# Nanobody mutations at the surface of a Roadblock/LC7 domain

An aspartate on a loop marked one edge of the site examined on a Roadblock/LC7 domain-containing protein from Nitrososphaerota. The site also took in the residues leading up to it and a helix near the N terminus. All structures and binding outcomes were computed, and none was measured.

Target sequence: MNFDELCGKVMNIDSEIRFAGILDKNGQLVSGGYKDGLSSHLLSDESKMSFHYASKAWESRMNLSHRVGKERFSIVEFEKVKQISVPVDAHNILLVSVEPKVEHNKIVTGILSLLNPA

Starting nanobody (VHH) sequence: QVQLVESGGGLVQAGGSLRLSCAASGSISSLLRNGWYRQAPGKERELVAAIYKYGGSTYYADSVKGRFTISRDNAKNTVYLQMNSLKPEDTAVYYCAAKESWQSDDYWGQGTQVTVSS

The two are predicted to dock like this:
């Protein structure tokens, strides 16, 4: 499944998803983006900062993999947004932002099913 | 290169309906996202509706939810906007747009005028 297809299908998991995108190790957005109606110029700049920090946090967690195994997913919940991250390969991570009220288990399960179809 | 041509605009009384068509010169099935935008005199262009290749998910601006429906017909290489319960506020030039991938620029049509009289 290519990244454009993955991001599109992830967007369909729940109507409250705000963003689905693939970041490389440098925090560059290589596919996906904000759901229509949610993007702005100012949010784009803040999203770039957020992408950089997400990439660095993932890099730090990868440094522990020889001790605790490979990351399956991570969730950071803020008062106004949840961020879910899922490694998709050795160089890329899927970042998903949702409204805080959303049940994140549904979204995590949906993402993992898309990455590991039966 | 994809060329987009809108049709179906015109003058209609409030409460009426119109169907806009956007014919594509290339294969519509290769396009990630098709959208309808509108621009009223003195206003910025706004996204009205969008439809995505993967999963068929849609977006509607709050001002048109429940009244407008976007659809794709891959066999006819055409995207439609069904506009019901039209209001004078819907008066604008309507543009269809398409993009091939999340990171690509949009292709744009020339626009079609919709005028809703009271």
């Amino acid at each position: 499944m290519n990244f454009d297809e993955l991001c599109g299908k992830v967007m369909n998991i729940d109507s409250e998803i705000r963003f689905a995108g693939i970041l490389d190790k440098n925090g560059q957005l290589v596919s996906g983006g904000y759901k229509d109606g949610l993007s702005s110029h100012l949010l784009s700049d803040e999203s770039k900062m957020s992408f950089h920090y997400a990439s660095k946090a993932w890099e730090s967690r990868m440094n522990l993999s020889h001790r605790v195994g490979k990351e399956r997913f991570s969730i950071v919940e803020f008062e106004k947004v949840k961020q879910i991250s899922v490694p998709v390969d050795a160089h890329n991570i899927l970042l998903v932002s949702v409204e805080p009220k959303v049940e994140h288990n549904k979204i995590v399960t949906g993402i993992l099913s898309l990455l590991n179809p039966a | 290169q994809v060329q987009l041509v809108e049709s179906g605009g015109g003058l209609v009384q409030a409460g009426g309906s119109l169907r806009l068509s956007c014919a594509a010169s290339g294969s519509i099935s290769s396009l990630l996202r098709n959208g309808w935008y509108r621009q009223a005199p003195g206003k910025e262009r706004e996204l009205v509706a969008a439809i995505y290749k993967y999963g068929g998910s849609t977006y509607y601006a709050d001002s048109v939810k429940g009244r407008f429906t976007i659809s794709r017909d891959n066999a006819k290489n055409t995207v439609y906007l069904q506009m019901n319960s039209l209001k004078p506020e819907d008066t604008a030039v309507y543009y269809c747009a398409a993009k091939e991938s999340w990171q690509s620029d949009d292709y744009w049509g020339q626009g079609t005028q919709v005028t809703v009289s009271s």

Numbering ran sequentially along each chain, without an antibody scheme. In the starting model, the aspartate, target Asp36, formed a salt bridge with binder Arg33 and a hydrogen bond with binder Tyr52, while binder Leu47 and Tyr59 rested against it. Binder Tyr54 lay on the helix, Trp102 reached between the helix and target Ser31 and Gly32, and Gln103 met target Val30 and Gly32. Each candidate was made from the baseline, the best design up to that point, and compared with it.

## 1. G56N

Once G56N was introduced, predicted binding became neither tighter nor weaker. Gly56, in the binder's CDR2, had made no consistent contact, and asparagine only grazed target Asn12, apparently adding little. The starting design remained the baseline.

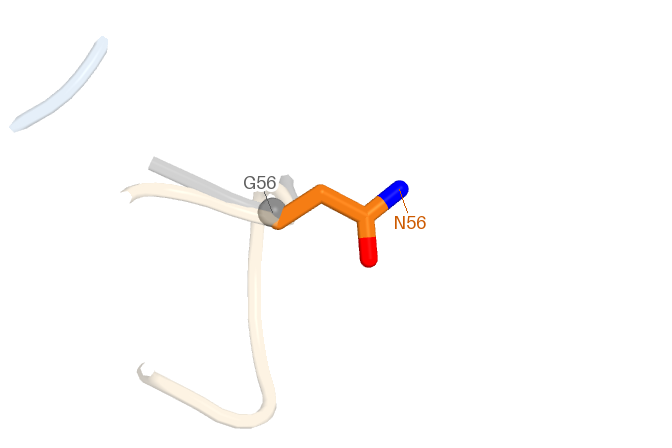
G56N is shown with the old side chain gray and the new one orange; target residues, blue in close-ups, were too distant to draw here. These views use one predicted model apiece and draw its polar contacts as dashes; a bond that most other predictions lack is treated as absent in the text.

## 2. Y52H

Edited by Y52H, the nanobody was predicted to bind more strongly. Histidine at this CDR2 position kept the hydrogen bond to target Asp36 but lost the tyrosine's packing against it, while binder Trp102 gained contact with target Gly33. The smaller ring may have let CDR3 settle differently in this sequence. Y52H was carried forward.

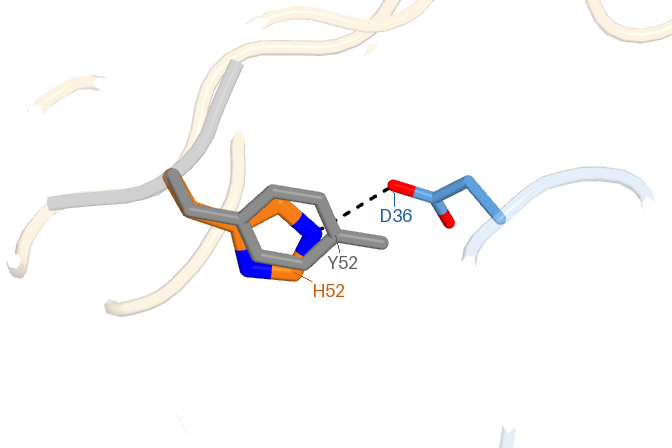
Y52H is shown beside target Asp36.

## 3. Y54L

Modelled binding after Y54L was far worse than that of the baseline. Tyr54 in CDR2 had packed against target Asp4 and Glu5, with its backbone hydrogen-bonded to target Asn12. The leucine variant could not be placed reliably and was discarded. A branched aliphatic group seemed a poor substitute for a flat ring.

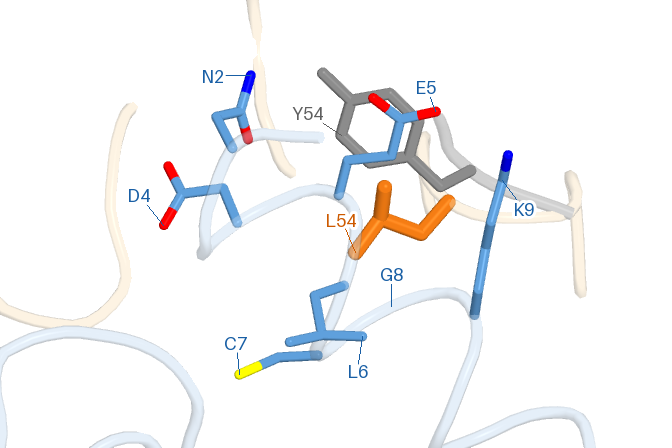
Y54L is overlaid on the baseline pose with target Asn2, Asp4, Glu5, Leu6, Cys7, Gly8 and Lys9.

## 4. G55I

G55I improved predicted binding to the target. Gly55 in CDR2 had only brushed target Asn12, whereas isoleucine packed against target Gly8 and Met11. Binder Gly56 gained a backbone hydrogen bond to target Asn12, and binder His52 lost its bond to target Asp36. A helical glycine leaves room beside the nonpolar methionine, and filling that space plausibly explained the gain. G55I joined Y52H in the baseline.

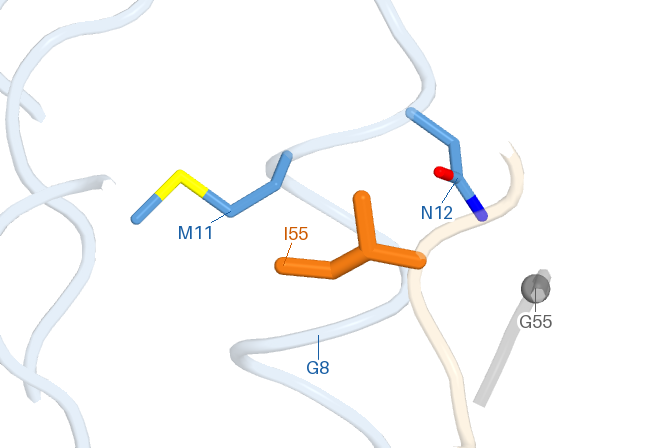
G55I is shown with target Gly8, Met11 and Asn12.

## 5. Y54D

Under Y54D, the computed interface became far weaker. Binder Tyr54 had covered target Asp4, Glu5 and Gly8, but with aspartate no dependable binding mode emerged. The mutation removed the ring and put a negative charge beside acidic target residues, and either change could have contributed. Tyrosine was retained.

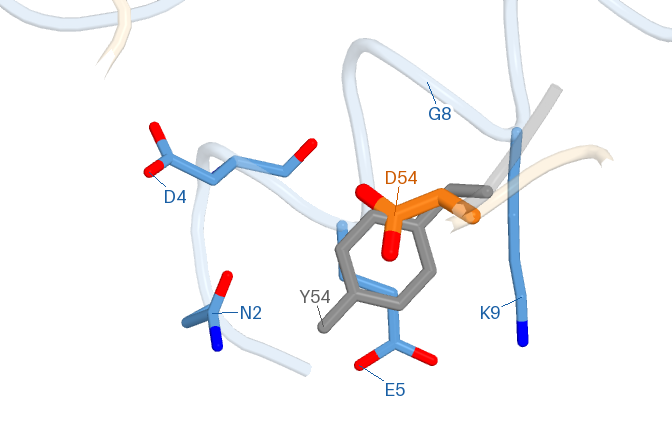
Y54D is overlaid on the baseline pose with target Asn2, Asp4, Glu5, Gly8 and Lys9.

## 6. I55R

Once I55R was introduced, the nanobody became a weaker binder in the prediction. Arginine preserved the packing against target Gly8 and Met11 and added a salt bridge to target Asp36. However, binder Trp102 lost its hydrogen bond to the target Asp4 backbone and its contact with target Cys7. The new charge pair apparently did not repay that disturbance, and Ile55 stayed.

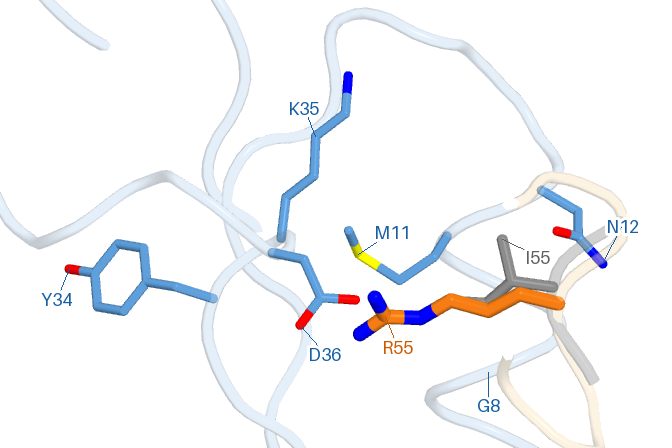
I55R is shown with target Gly8, Met11, Asn12, Tyr34, Lys35 and Asp36.

## 7. Q103K

With Q103K, the nanobody was expected to bind much less strongly. Gln103 in CDR3 had rested on target Val30 and Ser31 and hydrogen-bonded to the Gly32 backbone. Lysine bonded instead to the backbone of target Leu29, and the binder shifted on the target. The lost packing and the displacement were plausible costs in this background, and the candidate was dropped.

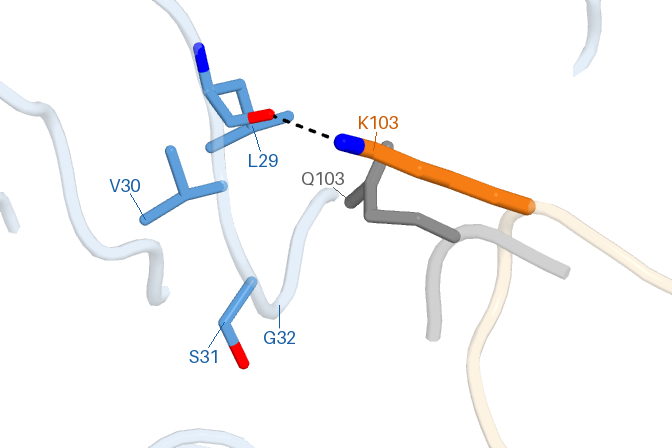
Q103K is shown with target Leu29, Val30, Ser31 and Gly32.

## 8. Y54K

Predicted binding after Y54K fell far below that of the baseline. Although lysine offered a charge complementary to target Asp4 and Glu5, on which the tyrosine had lain, no well-defined complex resulted. This suggested that the patch needed the ring's broad surface more than an opposite charge. The baseline was unchanged.

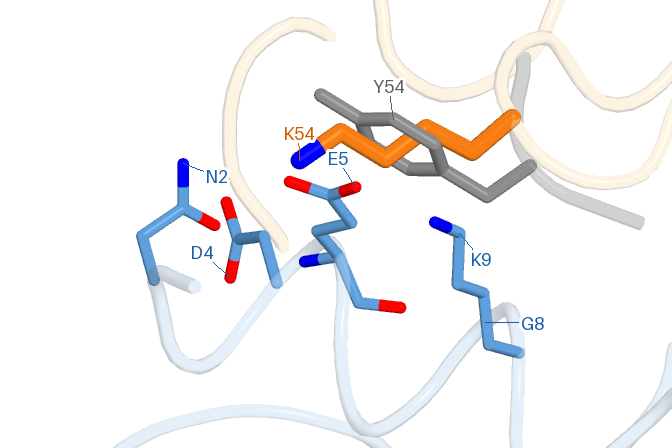
Y54K is overlaid on the baseline pose with target Asn2, Asp4, Glu5, Gly8 and Lys9.

## 9. I55D

I55D severely impaired modelled binding. Aspartate gave up the isoleucine's contacts with target Gly8 and Met11 to touch and hydrogen-bond to target Asn12. Binder Tyr54 and Gly56 lost their backbone bonds to that asparagine, and Tyr54 also left target Gly8. Binder His52 regained its bond to target Asp36, but a carboxylate seemed ill suited to the nonpolar patch. Isoleucine was kept.

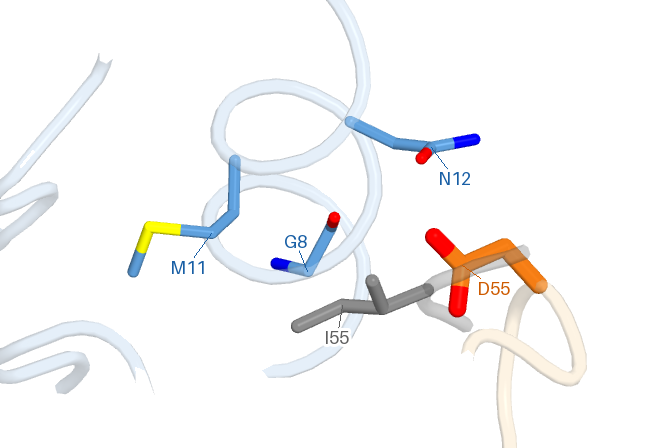
I55D is shown with target Gly8, Met11 and Asn12.

## 10. Y54F

Under Y54F, the predicted interface became neither stronger nor weaker. Phenylalanine reproduced the packing on target Asp4, Glu5 and Gly8 and the backbone hydrogen bond to target Asn12. The ring therefore appeared to matter and the hydroxyl to be dispensable. The baseline kept Tyr54.

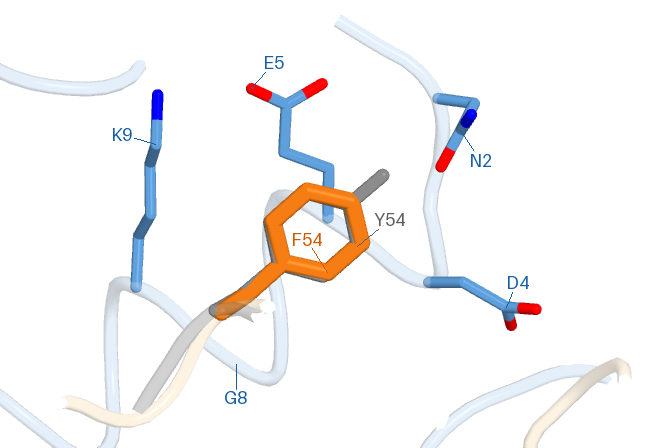
Y54F is shown with target Asn2, Asp4, Glu5, Gly8 and Lys9.

## 11. R33H

Once R33H was introduced, computed affinity stayed about the same. The salt bridge from Arg33 in CDR1 to target Asp36 gave way to a hydrogen bond and packing against the same residue. Because histidine is usually uncharged at neutral pH, a polar partner seemed sufficient here. Arg33 remained in the baseline.

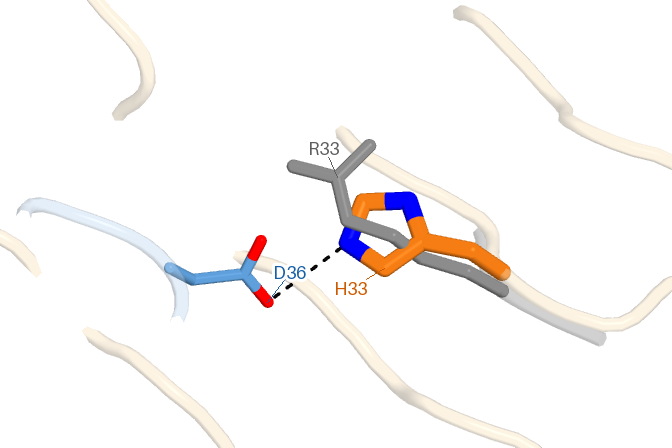
R33H is shown beside target Asp36.

## 12. L32D

Edited by L32D, the nanobody was predicted to bind far less strongly. Leu32 in CDR1 had made only glancing contact with target Asp4, yet the variant had no trustworthy placement. Lost contact alone hardly explained this; repulsion between the aspartates or an altered CDR1 conformation might have. The mutation was rejected.

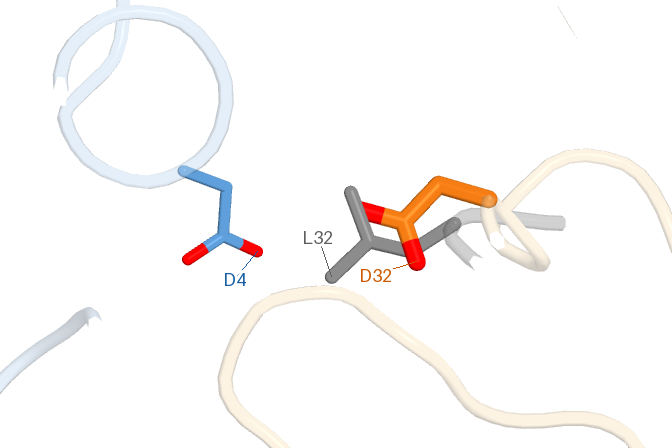
L32D is overlaid on the baseline pose with target Asp4.

## 13. I55L

Modelled binding after I55L was worse than that of the baseline. Leucine touched target Gly8 and Met11 just as isoleucine had, so the contacts did not explain the difference. Isoleucine branches closer to the backbone and may have fitted the helix more snugly. It was retained.

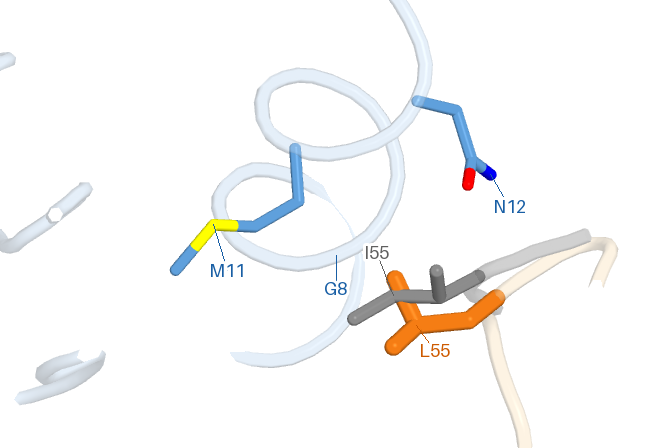
I55L is shown with target Gly8, Met11 and Asn12.

## 14. R33N+Y54T+W102T

R33N+Y54T+W102T greatly impaired predicted binding. Small polar residues replaced the arginine paired with target Asp36, the tyrosine on the helix, and the CDR3 tryptophan spanning target Asp4, Cys7 and Ser31 to Gly33. No reliable complex was obtained, and the candidate was discarded. Loss of aromatic surface was a likely cause, although the effects could not be separated.

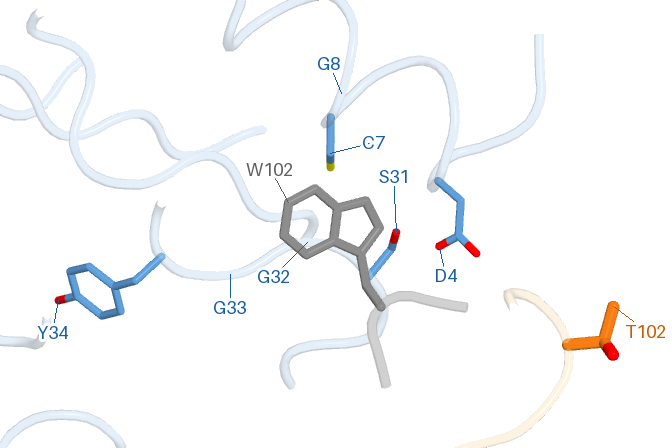
W102T is overlaid on the baseline pose with target Asp4, Cys7, Gly8, Ser31, Gly32, Gly33 and Tyr34.

## 15. W102Y

Under W102Y, the computed interface was about as strong as before. Tyrosine kept the packing on target Asp4, Cys7, Ser31 and Gly32, though not Gly33. Tryptophan had hydrogen-bonded to the Asp4 backbone, whereas tyrosine bonded to that residue through its own backbone. Binder Gln103 also moved its hydrogen bond from the backbone of target Gly32 to that of Leu29. Another aromatic residue thus seemed adequate, but Trp102 stayed.

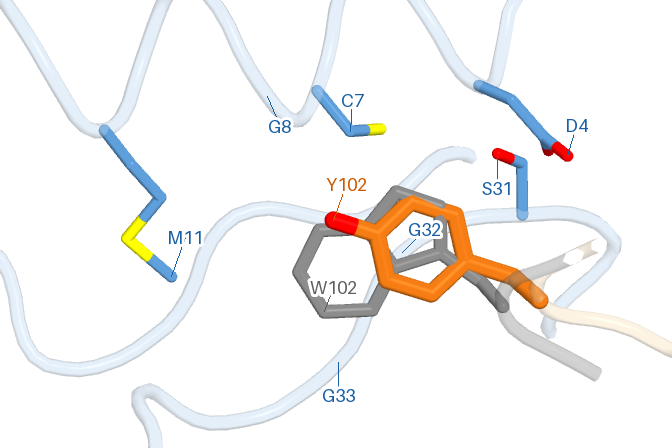
W102Y is shown with target Asp4, Cys7, Gly8, Met11, Ser31, Gly32 and Gly33.

## 16. Y54T+G56L+S101I

Once Y54T+G56L+S101I was introduced, predicted binding became far weaker. In the baseline, binder Tyr54 had covered the helix, Gly56 had bonded through its backbone to target Asn12, and Ser101 in CDR3 had skimmed target Asp4. The variant's position on the target was uncertain, and it was dropped. Removal of the ring fitted the earlier losses at position 54, but the other mutations could have contributed.

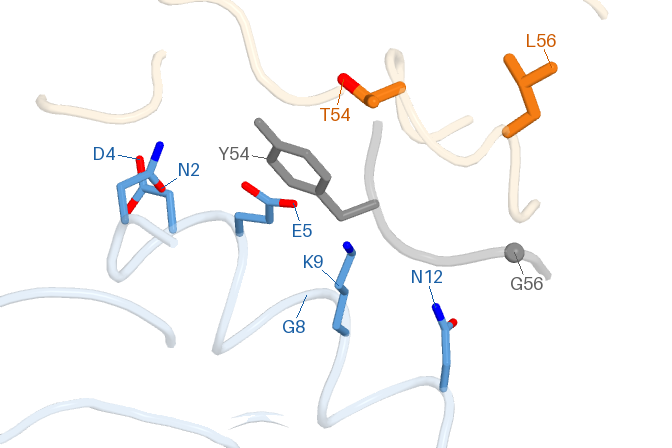
Y54T+G56L is overlaid on the baseline pose with target Asn2, Asp4, Glu5, Gly8, Lys9 and Asn12.

## 17. H52Y+G56V+Q103K

With H52Y+G56V+Q103K, the nanobody was expected to bind more strongly. Binder His52 had by then only grazed target Gly8, and the restored tyrosine hydrogen-bonded to and packed against target Asp36. Binder Val56 kept the backbone bond to target Asn12 and added packing on it. Binder Lys103 lost the glutamine's contacts with target Ser31 and Gly32 but bonded to the Leu29 backbone and stayed against Val30.

Q103K alone had been strongly unfavorable, and histidine had earlier outperformed Tyr52, so these preferences may have depended on the surrounding sequence. No single mutation could be credited, and all three were carried forward.

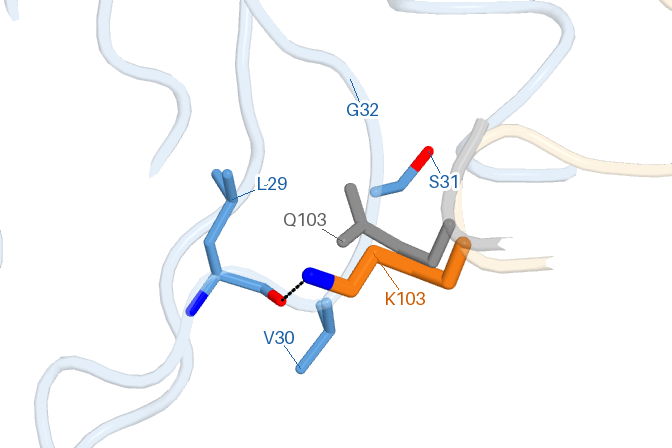
Q103K from the combined candidate is shown with target Leu29, Val30, Ser31 and Gly32.

## 18. Y54N

Computed binding after Y54N was far worse than that of the new baseline. Tyrosine had still covered target Asp4, Glu5 and Gly8, and asparagine yielded no convincing bound arrangement. A small amide apparently could not replace the ring, even with the added contacts nearby. Tyr54 was kept.

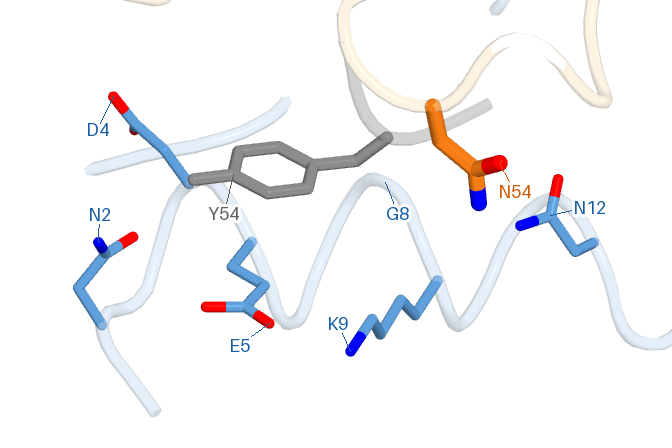
Y54N is overlaid on the baseline pose with target Asn2, Asp4, Glu5, Gly8, Lys9 and Asn12.

## 19. I55G

I55G sharply reduced predicted binding. It removed the side chain lying on target Gly8 and Met11, and the nanobody could no longer be positioned with confidence. The starting design had adopted a defined pose with Gly55, so the intervening mutations may have increased reliance on isoleucine. The reversion was rejected.

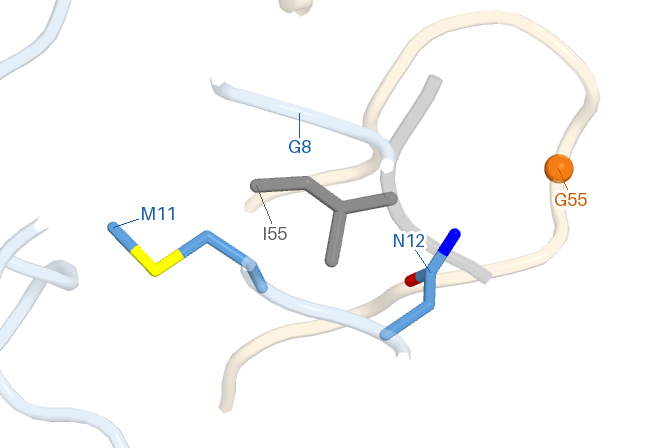
I55G is overlaid on the baseline pose with target Gly8, Met11 and Asn12.

## Final design and preferences of the site

Candidate 17 was the best design overall, with a confidently modelled interface and far better predicted binding than the start. Because position 52 had returned to tyrosine, its net change was G55I+G56V+Q103K.

Final sequence: QVQLVESGGGLVQAGGSLRLSCAASGSISSLLRNGWYRQAPGKERELVAAIYKYIVSTYYADSVKGRFTISRDNAKNTVYLQMNSLKPEDTAVYYCAAKESWKSDDYWGQGTQVTVSS

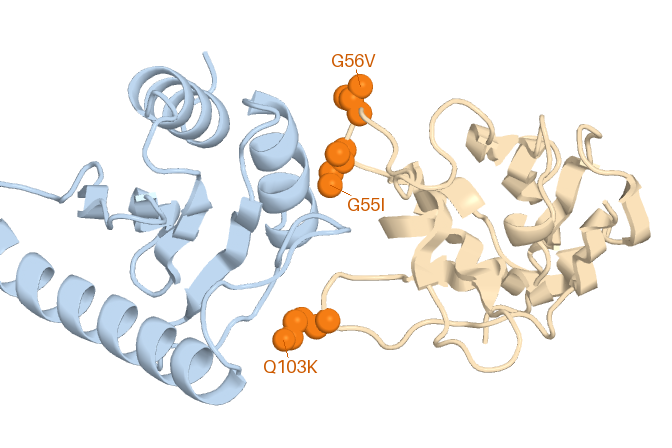
The final complex is shown with the target pale blue, the binder pale orange, and side chains differing from the start as orange spheres.

On the target helix, the predictions favored an aromatic ring, tyrosine or phenylalanine, at binder position 54 over Asp4, Glu5 and Gly8. They also favored isoleucine at position 55 against target Gly8 and Met11, with the binder backbone at 54 and 56 hydrogen-bonded to target Asn12. Tryptophan or tyrosine at binder position 102 bridged the helix and the segment around target Gly32. Target Asp36 accepted either arginine or histidine at binder position 33. Binder Tyr52, Val56 and Lys103 were favored as a set, and none was shown to help alone.

The predictions argued against every nonaromatic replacement tried at binder position 54, against glycine, aspartate, arginine or even leucine at 55, against aspartate at 32, and against Q103K on its own. Overall, they favored close aromatic and nonpolar packing on the helix over added charge, even where that charge complemented the target.